# Side-chain swaps in a nanobody designed against an SCO family protein

The target was an SCO family protein from Chitinophagales: MMNRQFYSRAVALLILLGFPLGFFFYYKQKIDALPHQAKTVQTFWNTPYFKYQTQNGDSLSADDLKGFIYVADFIYTNCGSMCPNLSKTMSDIETNFTDNQKLKLVSFSVDPERDSVPALKQYAARFGARDGKWYFLRGQKDSVLRMAEEGFKLPVVANDHPMAGDEFAHSERIVLVDANGMIRGFYNGFEKDRVDSLNNNIAKLLVELQGTLPL

The starting nanobody, numbered sequentially along its chain: QVQLVESGGGMVQPGGSLRLSCAASGFTFSDYWMSWVRRAPGKGPEWVSTIANPTGGPYYADSVKGRFTISRDNAKNTLYLQMNSLKPEDTALYYCARLLKSGDPYDHKGYWGQGTQVTVSS

Co-folded model of the target and the binder:
Amino acid sequence: MMNRQFYSRAVALLILLGFPLGFFFYYKQKIDALPHQAKTVQTFWNTPYFKYQTQNGDSLSADDLKGFIYVADFIYTNCGSMCPNLSKTMSDIETNFTDNQKLKLVSFSVDPERDSVPALKQYAARFGARDGKWYFLRGQKDSVLRMAEEGFKLPVVANDHPMAGDEFAHSERIVLVDANGMIRGFYNGFEKDRVDSLNNNIAKLLVELQGTLPL
Amino acid sequence: QVQLVESGGGMVQPGGSLRLSCAASGFTFSDYWMSWVRRAPGKGPEWVSTIANPTGGPYYADSVKGRFTISRDNAKNTLYLQMNSLKPEDTALYYCARLLKSGDPYDHKGYWGQGTQVTVSS
């Protein structure tokens, strides 16, 4: 009698665990198919959670970006030459996909002490950023640097003994993130063939996101 | 209503060429990005190519780059895929697709053609 009730509860627990695990692997398998076709970077982890202030003074979180494909980079406005060139590449991506509301762009500031909301707004205007499409985010410095290094696995760190215009190590990478928050690739923003591959993979993900194929 | 009708598929030997066509109706064709997607037997969907309007792109999957050329004729409301140097791996059902510009999830339901079969074999 007690053995039968114990086995019934154990079977119920196995079913309750088995269905969520089976569902997870099924959807993971469908999502993973997209990165294998790109073959540019290993993309088997989610972005870290974040919630930061935008150039308009409101906030944006990783959850707000669910359902959108986005590209992300790391910048600061007092950067000498590399950040403006990377931001030009991001501006070209924005232009290429201006008509598509499912693509967003995100630039994380690594220097919140100088990158105020007005400073980020001015920087955004310099590159033609459109409200609701390209966000410039600021947060606590240690939080953003930890997110970049541990979450995105990018080498973006503050220099211990900075020289003028060299306060931060800087990543040349643009990160592609799908609508489920999965990182799908890392692209050198200064190499034309890599940026071309990024644009191709954005177009691919937009097709996959917007419609179901017959089958 | 939106309608996409593919044609031009068939059987061809390896190294051969085919040109696919997609006749579009029920919408302003020149306003939309258009794509080709293929499905091989027993495999999931594979994006092939996308063409924009305005003149951004075209974009290609790595597996077809240099062999396939997407083009469009806005006056004829027709999308094309020129496929050269065909391989057995290109054997699939090829679908024409309209890429939505808006974020509305209800705007992209069923905007695929019926597909045209391409078979590359000796």

All structures and binding outcomes here were computed predictions, and none was tested by experiment.

## Trial 1: L100T

Leu100, in the binder's CDR3, rested against the target's Gln210 and hydrogen-bonded to it through the backbone. With threonine in its place, predicted binding was far weaker, and the starting design remained the baseline.

The variant could not be placed reliably on the target. Threonine branches right beside the main chain, which may have disfavored the loop shape needed for that hydrogen bond.

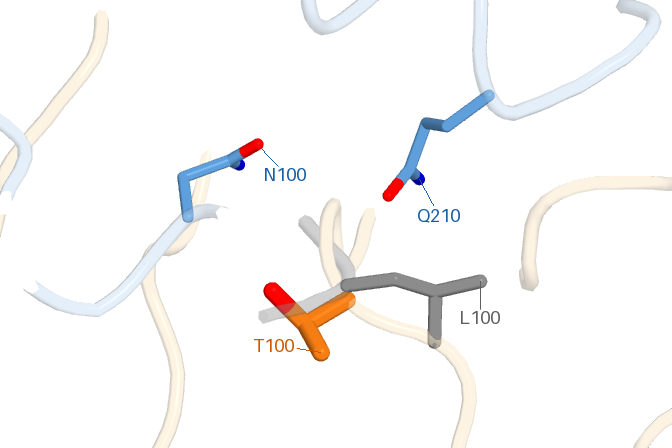
L100T overlaid on the earlier pose, with the old side chain in gray, the new one in orange, and target Asn100 and Gln210 in blue. The close-ups each come from a single predicted structure, whose polar contacts are dashed; the description keeps to bonds found in a majority of the models.

## Trial 2: W33E

Glutamate replaced the binder's Trp33, a CDR1 residue that lay against the target's Asn96 and Phe97. The swap was predicted to diminish binding sharply and was dropped.

No dependable bound structure emerged. A flexible, charged side chain was probably a poor substitute for a broad aromatic ring beside a phenylalanine.

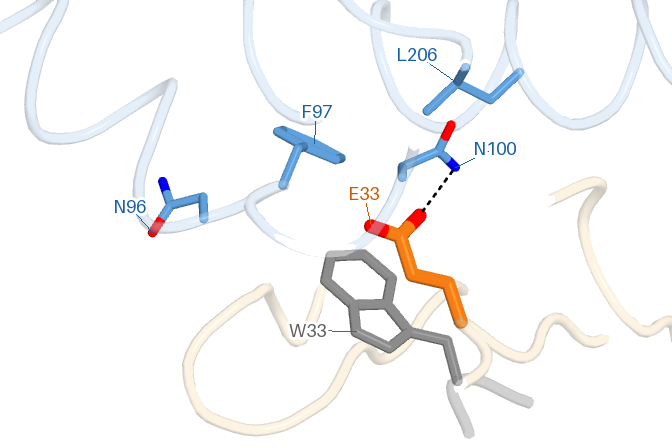
W33E with target Asn96, Phe97, Asn100 and Leu206.

## Trial 3: P54K + K101T + H108N

The binder's Pro54, in CDR2, grazed the target's Asp99. In CDR3, Lys101 leaned on that same aspartate and shared a backbone hydrogen bond with target Gln101, while His108 bonded to the backbone of target Gln210 and touched the adjacent Gly211. With all three swapped, predicted affinity was much higher, and this variant became the baseline.

Lys54 now lay against target Asp99, plausibly helped by their opposite charges. Thr101 kept the backbone bond and met target Asn100, while Asn108 had no stable partner. Elsewhere, binder Trp33 gained contact with target Asn100 and Leu206, and binder Thr50 with target Ala203. Binder Arg39 lost target Pro214 and Leu215, and binder Leu99 lost target Leu206. The improvement could not be assigned to any one swap.

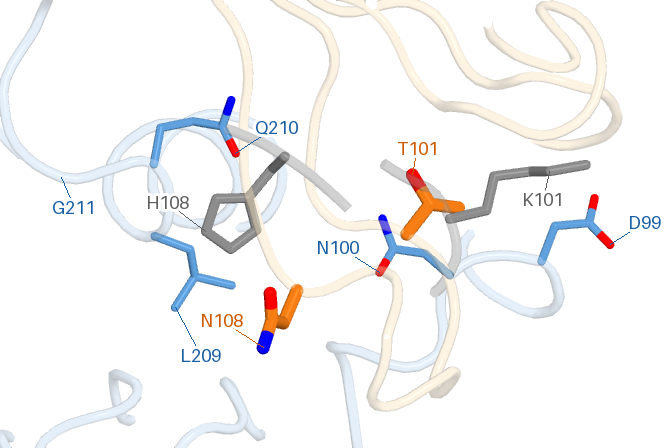
K101T and H108N with target Asp99, Asn100, Leu209, Gln210 and Gly211.

## Trial 4: W33T + T50F + L100F

In the baseline, binder Trp33 covered target Phe97, Asn100 and Leu206, and Thr50 in CDR2 touched target Ala203. Binder Leu100 met target Lys102 and Leu209 and kept its bond to Gln210. By the model, the triple variant was far less likely to bind, so it was set aside.

Its position on the target was uncertain. Losing the tryptophan may have been enough, given trial 2, though either new phenylalanine could also have crowded the interface.

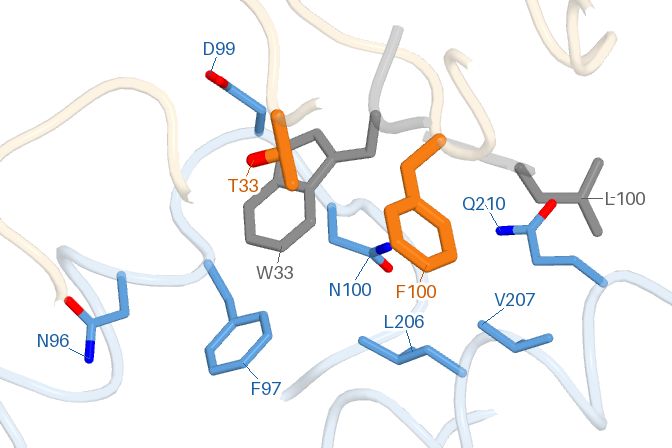
L100F and W33T with target residues including Phe97, Asn100, Leu206 and Gln210.

## Trial 5: G57N

Gly57, in the binder's CDR2, had no lasting contact with the target. Swapping it for asparagine left predicted binding about the same, and the baseline kept glycine.

Asn57 only brushed target Asn96, and binder Thr55 lost its contact with target Thr95. The position seemed to lie at the rim, with room for a side chain but little for this one to do.

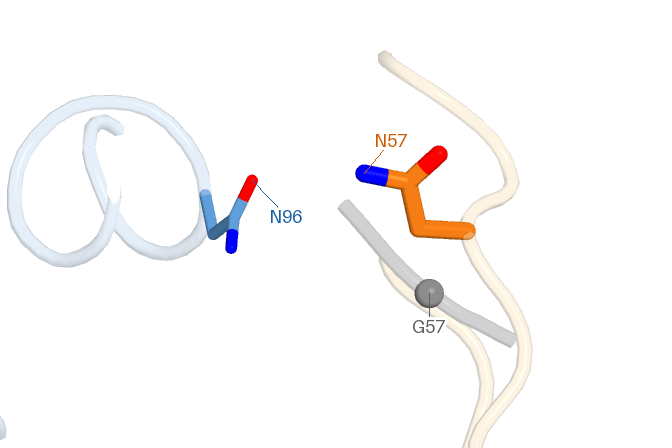
G57N with target Asn96.

## Trial 6: T101Q

Glutamine replaced the binder's Thr101, which touched target Asn100 and paired backbone to backbone with target Gln101. Predicted affinity was essentially unchanged, and threonine stayed.

The glutamine preserved both contacts. Further along CDR3, the backbones of Asp104 and Asp107 gained hydrogen bonds to target Lys102, and binder Pro105 reached target Phe68, with no evident benefit. The main-chain bond probably mattered more than which neutral polar side chain accompanied it.

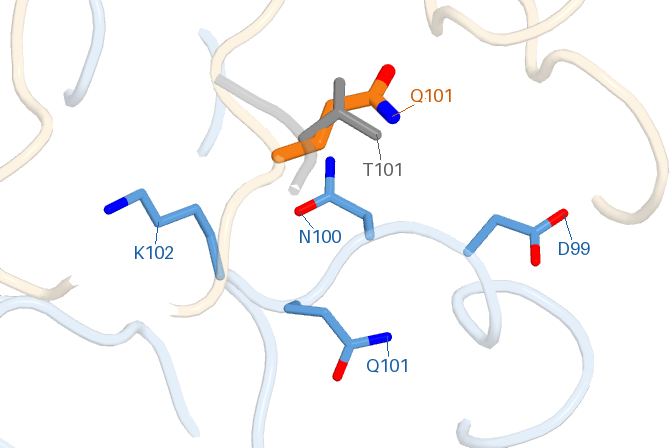
T101Q with target Asp99, Asn100, Gln101 and Lys102.

## Trial 7: T50Q

The binder's Thr50 sat against Ala203 on a target helix. Given glutamine there, the nanobody was predicted to bind much more weakly, and the swap was not kept.

The model found no convincing arrangement for the pair. The longer polar side chain may not have fitted the small, largely nonpolar space against the helix.

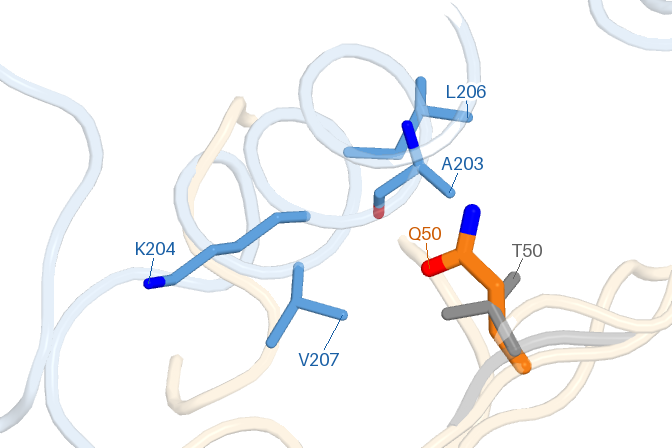
T50Q overlaid on the earlier pose, with target Ala203, Lys204, Leu206 and Val207.

## Trial 8: K54Y + T55V + Y111F

In CDR2, Lys54 contacted target Asp99, while Thr55 touched target Thr95 and made a backbone hydrogen bond to the same aspartate. Tyr111, in CDR3, skimmed target Gln210. Together the swaps made predicted binding far weaker, and the baseline stood.

The complex was too uncertain to yield contacts. Removing a positive charge and a small hydroxyl side chain near the aspartate was a plausible cause, but the three effects could not be separated.

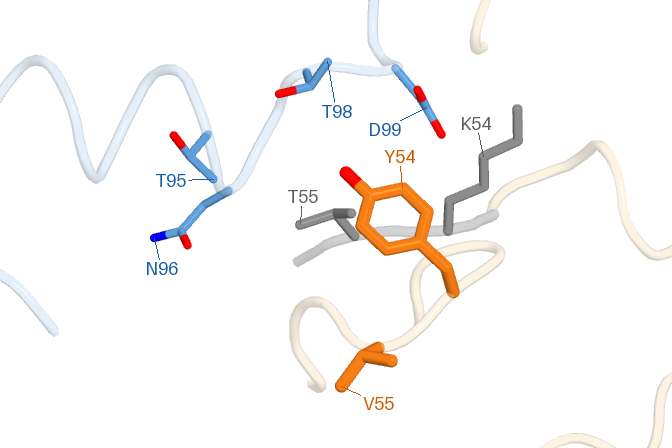
K54Y and T55V with target Thr95, Asn96, Thr98 and Asp99.

## Trial 9: N53S

Asn53, in the binder's CDR2, made only glancing contact with target Asp99. Serine there was predicted to boost binding, and it joined the baseline.

Ser53 touched the aspartate just as lightly, so the contacts did not explain the gain. A smaller polar group may simply have been easier to accommodate.

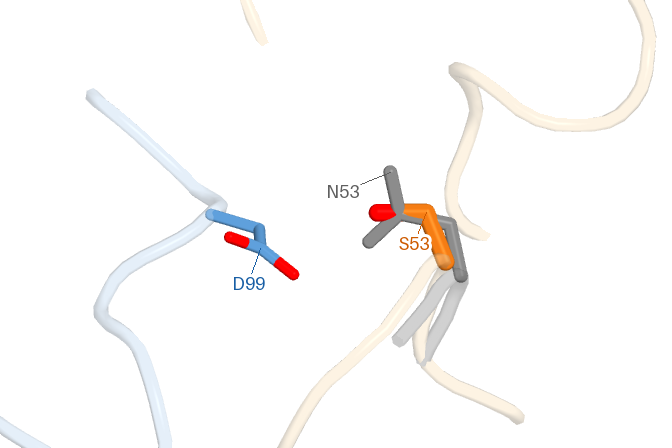
N53S with target Asp99.

## Trial 10: K54T + L99W + S102N

Binder Lys54 lay against target Asp99. In CDR3, Leu99 rested on target Val207 and Gln210, and binder Ser102 lightly met target Gln101 and Lys102. Predicted affinity was far lower after the three swaps, and none was carried forward.

No trustworthy complex was obtained. Tryptophan may have been too bulky for the leucine's place against the helix, although the lost charge or the new asparagine could have contributed.

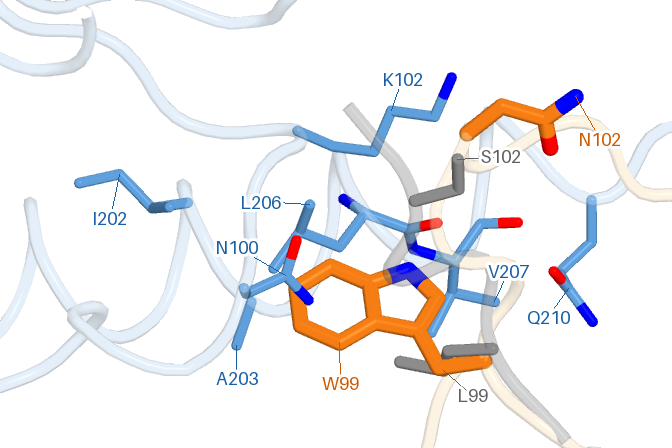
L99W and S102N overlaid on the earlier pose, with target residues including Lys102, Leu206, Val207 and Gln210.

## Trial 11: T101D

Aspartate replaced the binder's Thr101, whose backbone was hydrogen-bonded to that of target Gln101. The model judged this variant much less likely to bind, and threonine was retained.

The bond disappeared, and the new residue only grazed target Asp99, Asn100 and Gln101. Because lysine, threonine and glutamine had all supported the bond, repulsion from the target's Asp99 was a likely explanation.

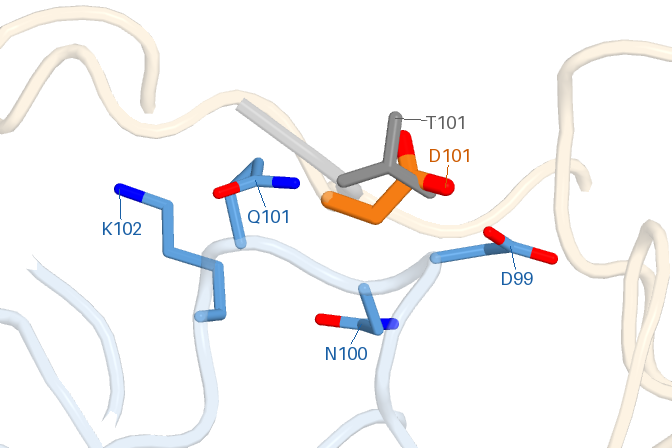
T101D, with the old binder overlaid on the new pose, beside target Asp99, Asn100, Gln101 and Lys102.

## Trial 12: S102P

The binder's Ser102, in faint contact with target Gln101 and Lys102, became proline. This was predicted to diminish binding greatly, leaving the baseline unchanged.

Pro102 still brushed target Gln101, but two neighboring backbone hydrogen bonds were lost: binder Leu100 to target Gln210, and binder Thr101 to target Gln101. Proline's ring restricts the main chain and probably pulled this stretch of CDR3 out of alignment.

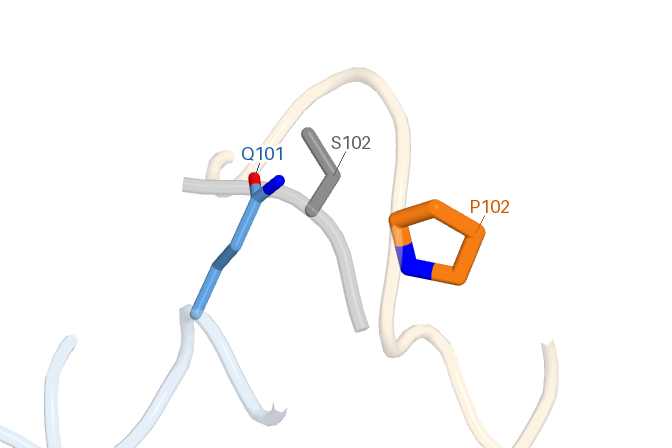
S102P with target Gln101.

## Trial 13: W33D

Aspartate took the place of binder Trp33, which covered target Phe97, Asn100 and Leu206. The variant was predicted to bind far more weakly and was discarded.

Asp33 scarcely reached target Phe97 and Asn100. Binder Lys54 lost target Asp99, binder Leu100 lost target Leu209, and binder Thr101 lost its backbone bond. New contacts from binder Trp47 to target Ala203 and from binder Ser53 to target Asp99 did not compensate. The binder's Asp31 also came close to that aspartate, so charge repulsion may have compounded the loss of aromatic packing.

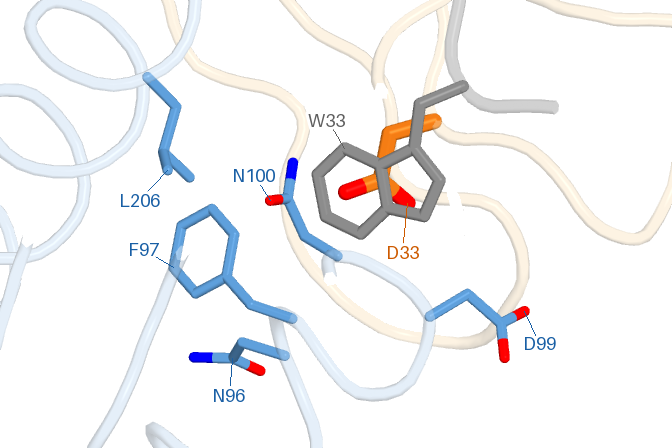
W33D with target Asn96, Phe97, Asp99, Asn100 and Leu206.

## Trial 14: W33D + T55N + S102D

Here the swap of binder Trp33, which lay over target Phe97, Asn100 and Leu206, came with two others. Binder Thr55 had skimmed target Thr95, Asn96 and Asp99, and binder Ser102 had skimmed target Gln101 and Lys102. Predicted binding was much weaker, and the baseline held.

The model could not settle on a complex. W33D alone had already caused a large loss, and its companions evidently did not rescue it.

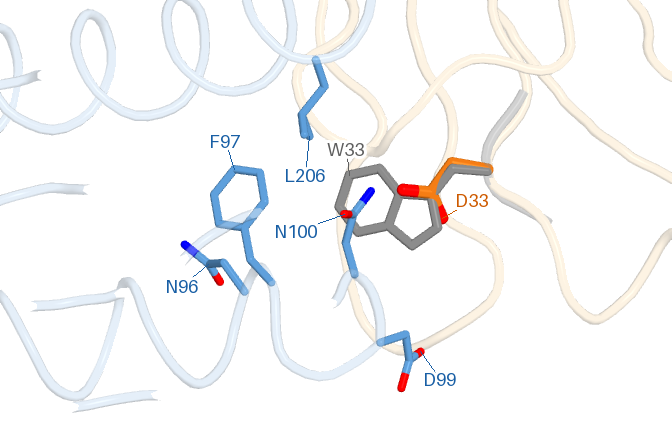
W33D overlaid on the earlier pose, with target Asn96, Phe97, Asp99, Asn100 and Leu206.

## Trial 15: L100N

The binder's Leu100 touched target Lys102 and Leu209 and bonded through its backbone to Gln210. With asparagine there, predicted affinity was higher, and the variant became the baseline.

The asparagine kept the backbone bond but gave up the leucine's packing. Binder Asn108 gained a hydrogen bond to target Lys102, while binder Pro105 and Trp47 met target Gly67 and Ala203, respectively. Binder Trp33 lost target Leu206, binder Thr50 lost target Ala203, and binder Arg98 lost its backbone bond to target Gln210. Like leucine, asparagine branches one carbon further out than threonine, so it may have preserved the loop's shape while better suiting its polar neighbors.

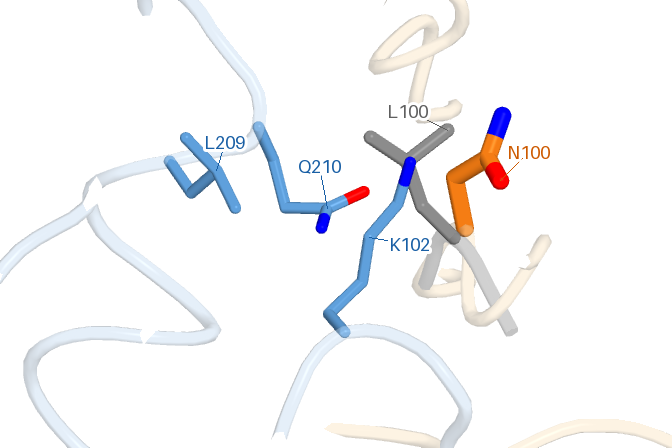
L100N with target Lys102, Leu209 and Gln210.

## The final design: N53S + P54K + L100N + K101T + H108N

The best design combined the swaps of trials 3, 9 and 15. It had a confidently modelled interface and was predicted to bind far more tightly than the start.

Its sequence was: QVQLVESGGGMVQPGGSLRLSCAASGFTFSDYWMSWVRRAPGKGPEWVSTIASKTGGPYYADSVKGRFTISRDNAKNTLYLQMNSLKPEDTALYYCARLNTSGDPYDNKGYWGQGTQVTVSS

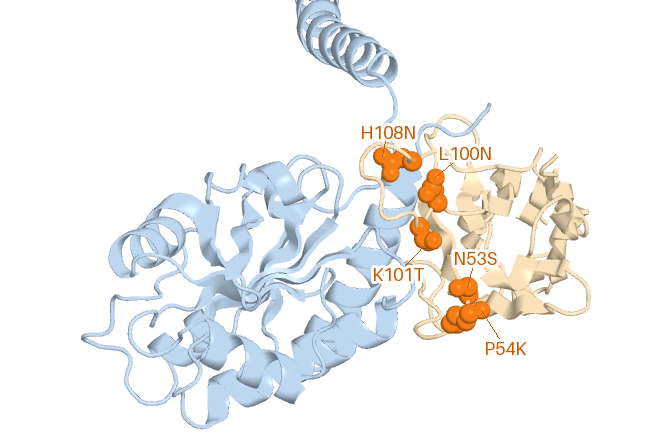
The final complex, with the target in pale blue, the binder in pale orange, and side chains that differ from the start as orange spheres.

## What this target wants from a binder

The predictions favored tryptophan at binder position 33, over target Phe97. Other aromatic residues, never varied, lined much of the interface: binder Trp47 and Tyr59 lay along the target helix around Asn200 and Ala203, and binder Tyr95 and Trp112 held the target's tail around Leu213.

Near target Asp99, the favored design carried small hydroxyl side chains at binder positions 53 and 55 and lysine at 54, although only the serine was tested alone. In CDR3, the predictions favored residues that preserved the backbone hydrogen bonds to target Gln210 and Gln101: asparagine ahead of leucine at binder position 100, threonine or glutamine at 101, and serine at 102.

They disfavored acidic residues at binder positions 33 and 101, threonine at 100, proline at 102, and glutamine in place of the compact Thr50. Added aromatic bulk at 50, 54, 99 or 100 also fared poorly, but only in combinations, so that warning was less certain.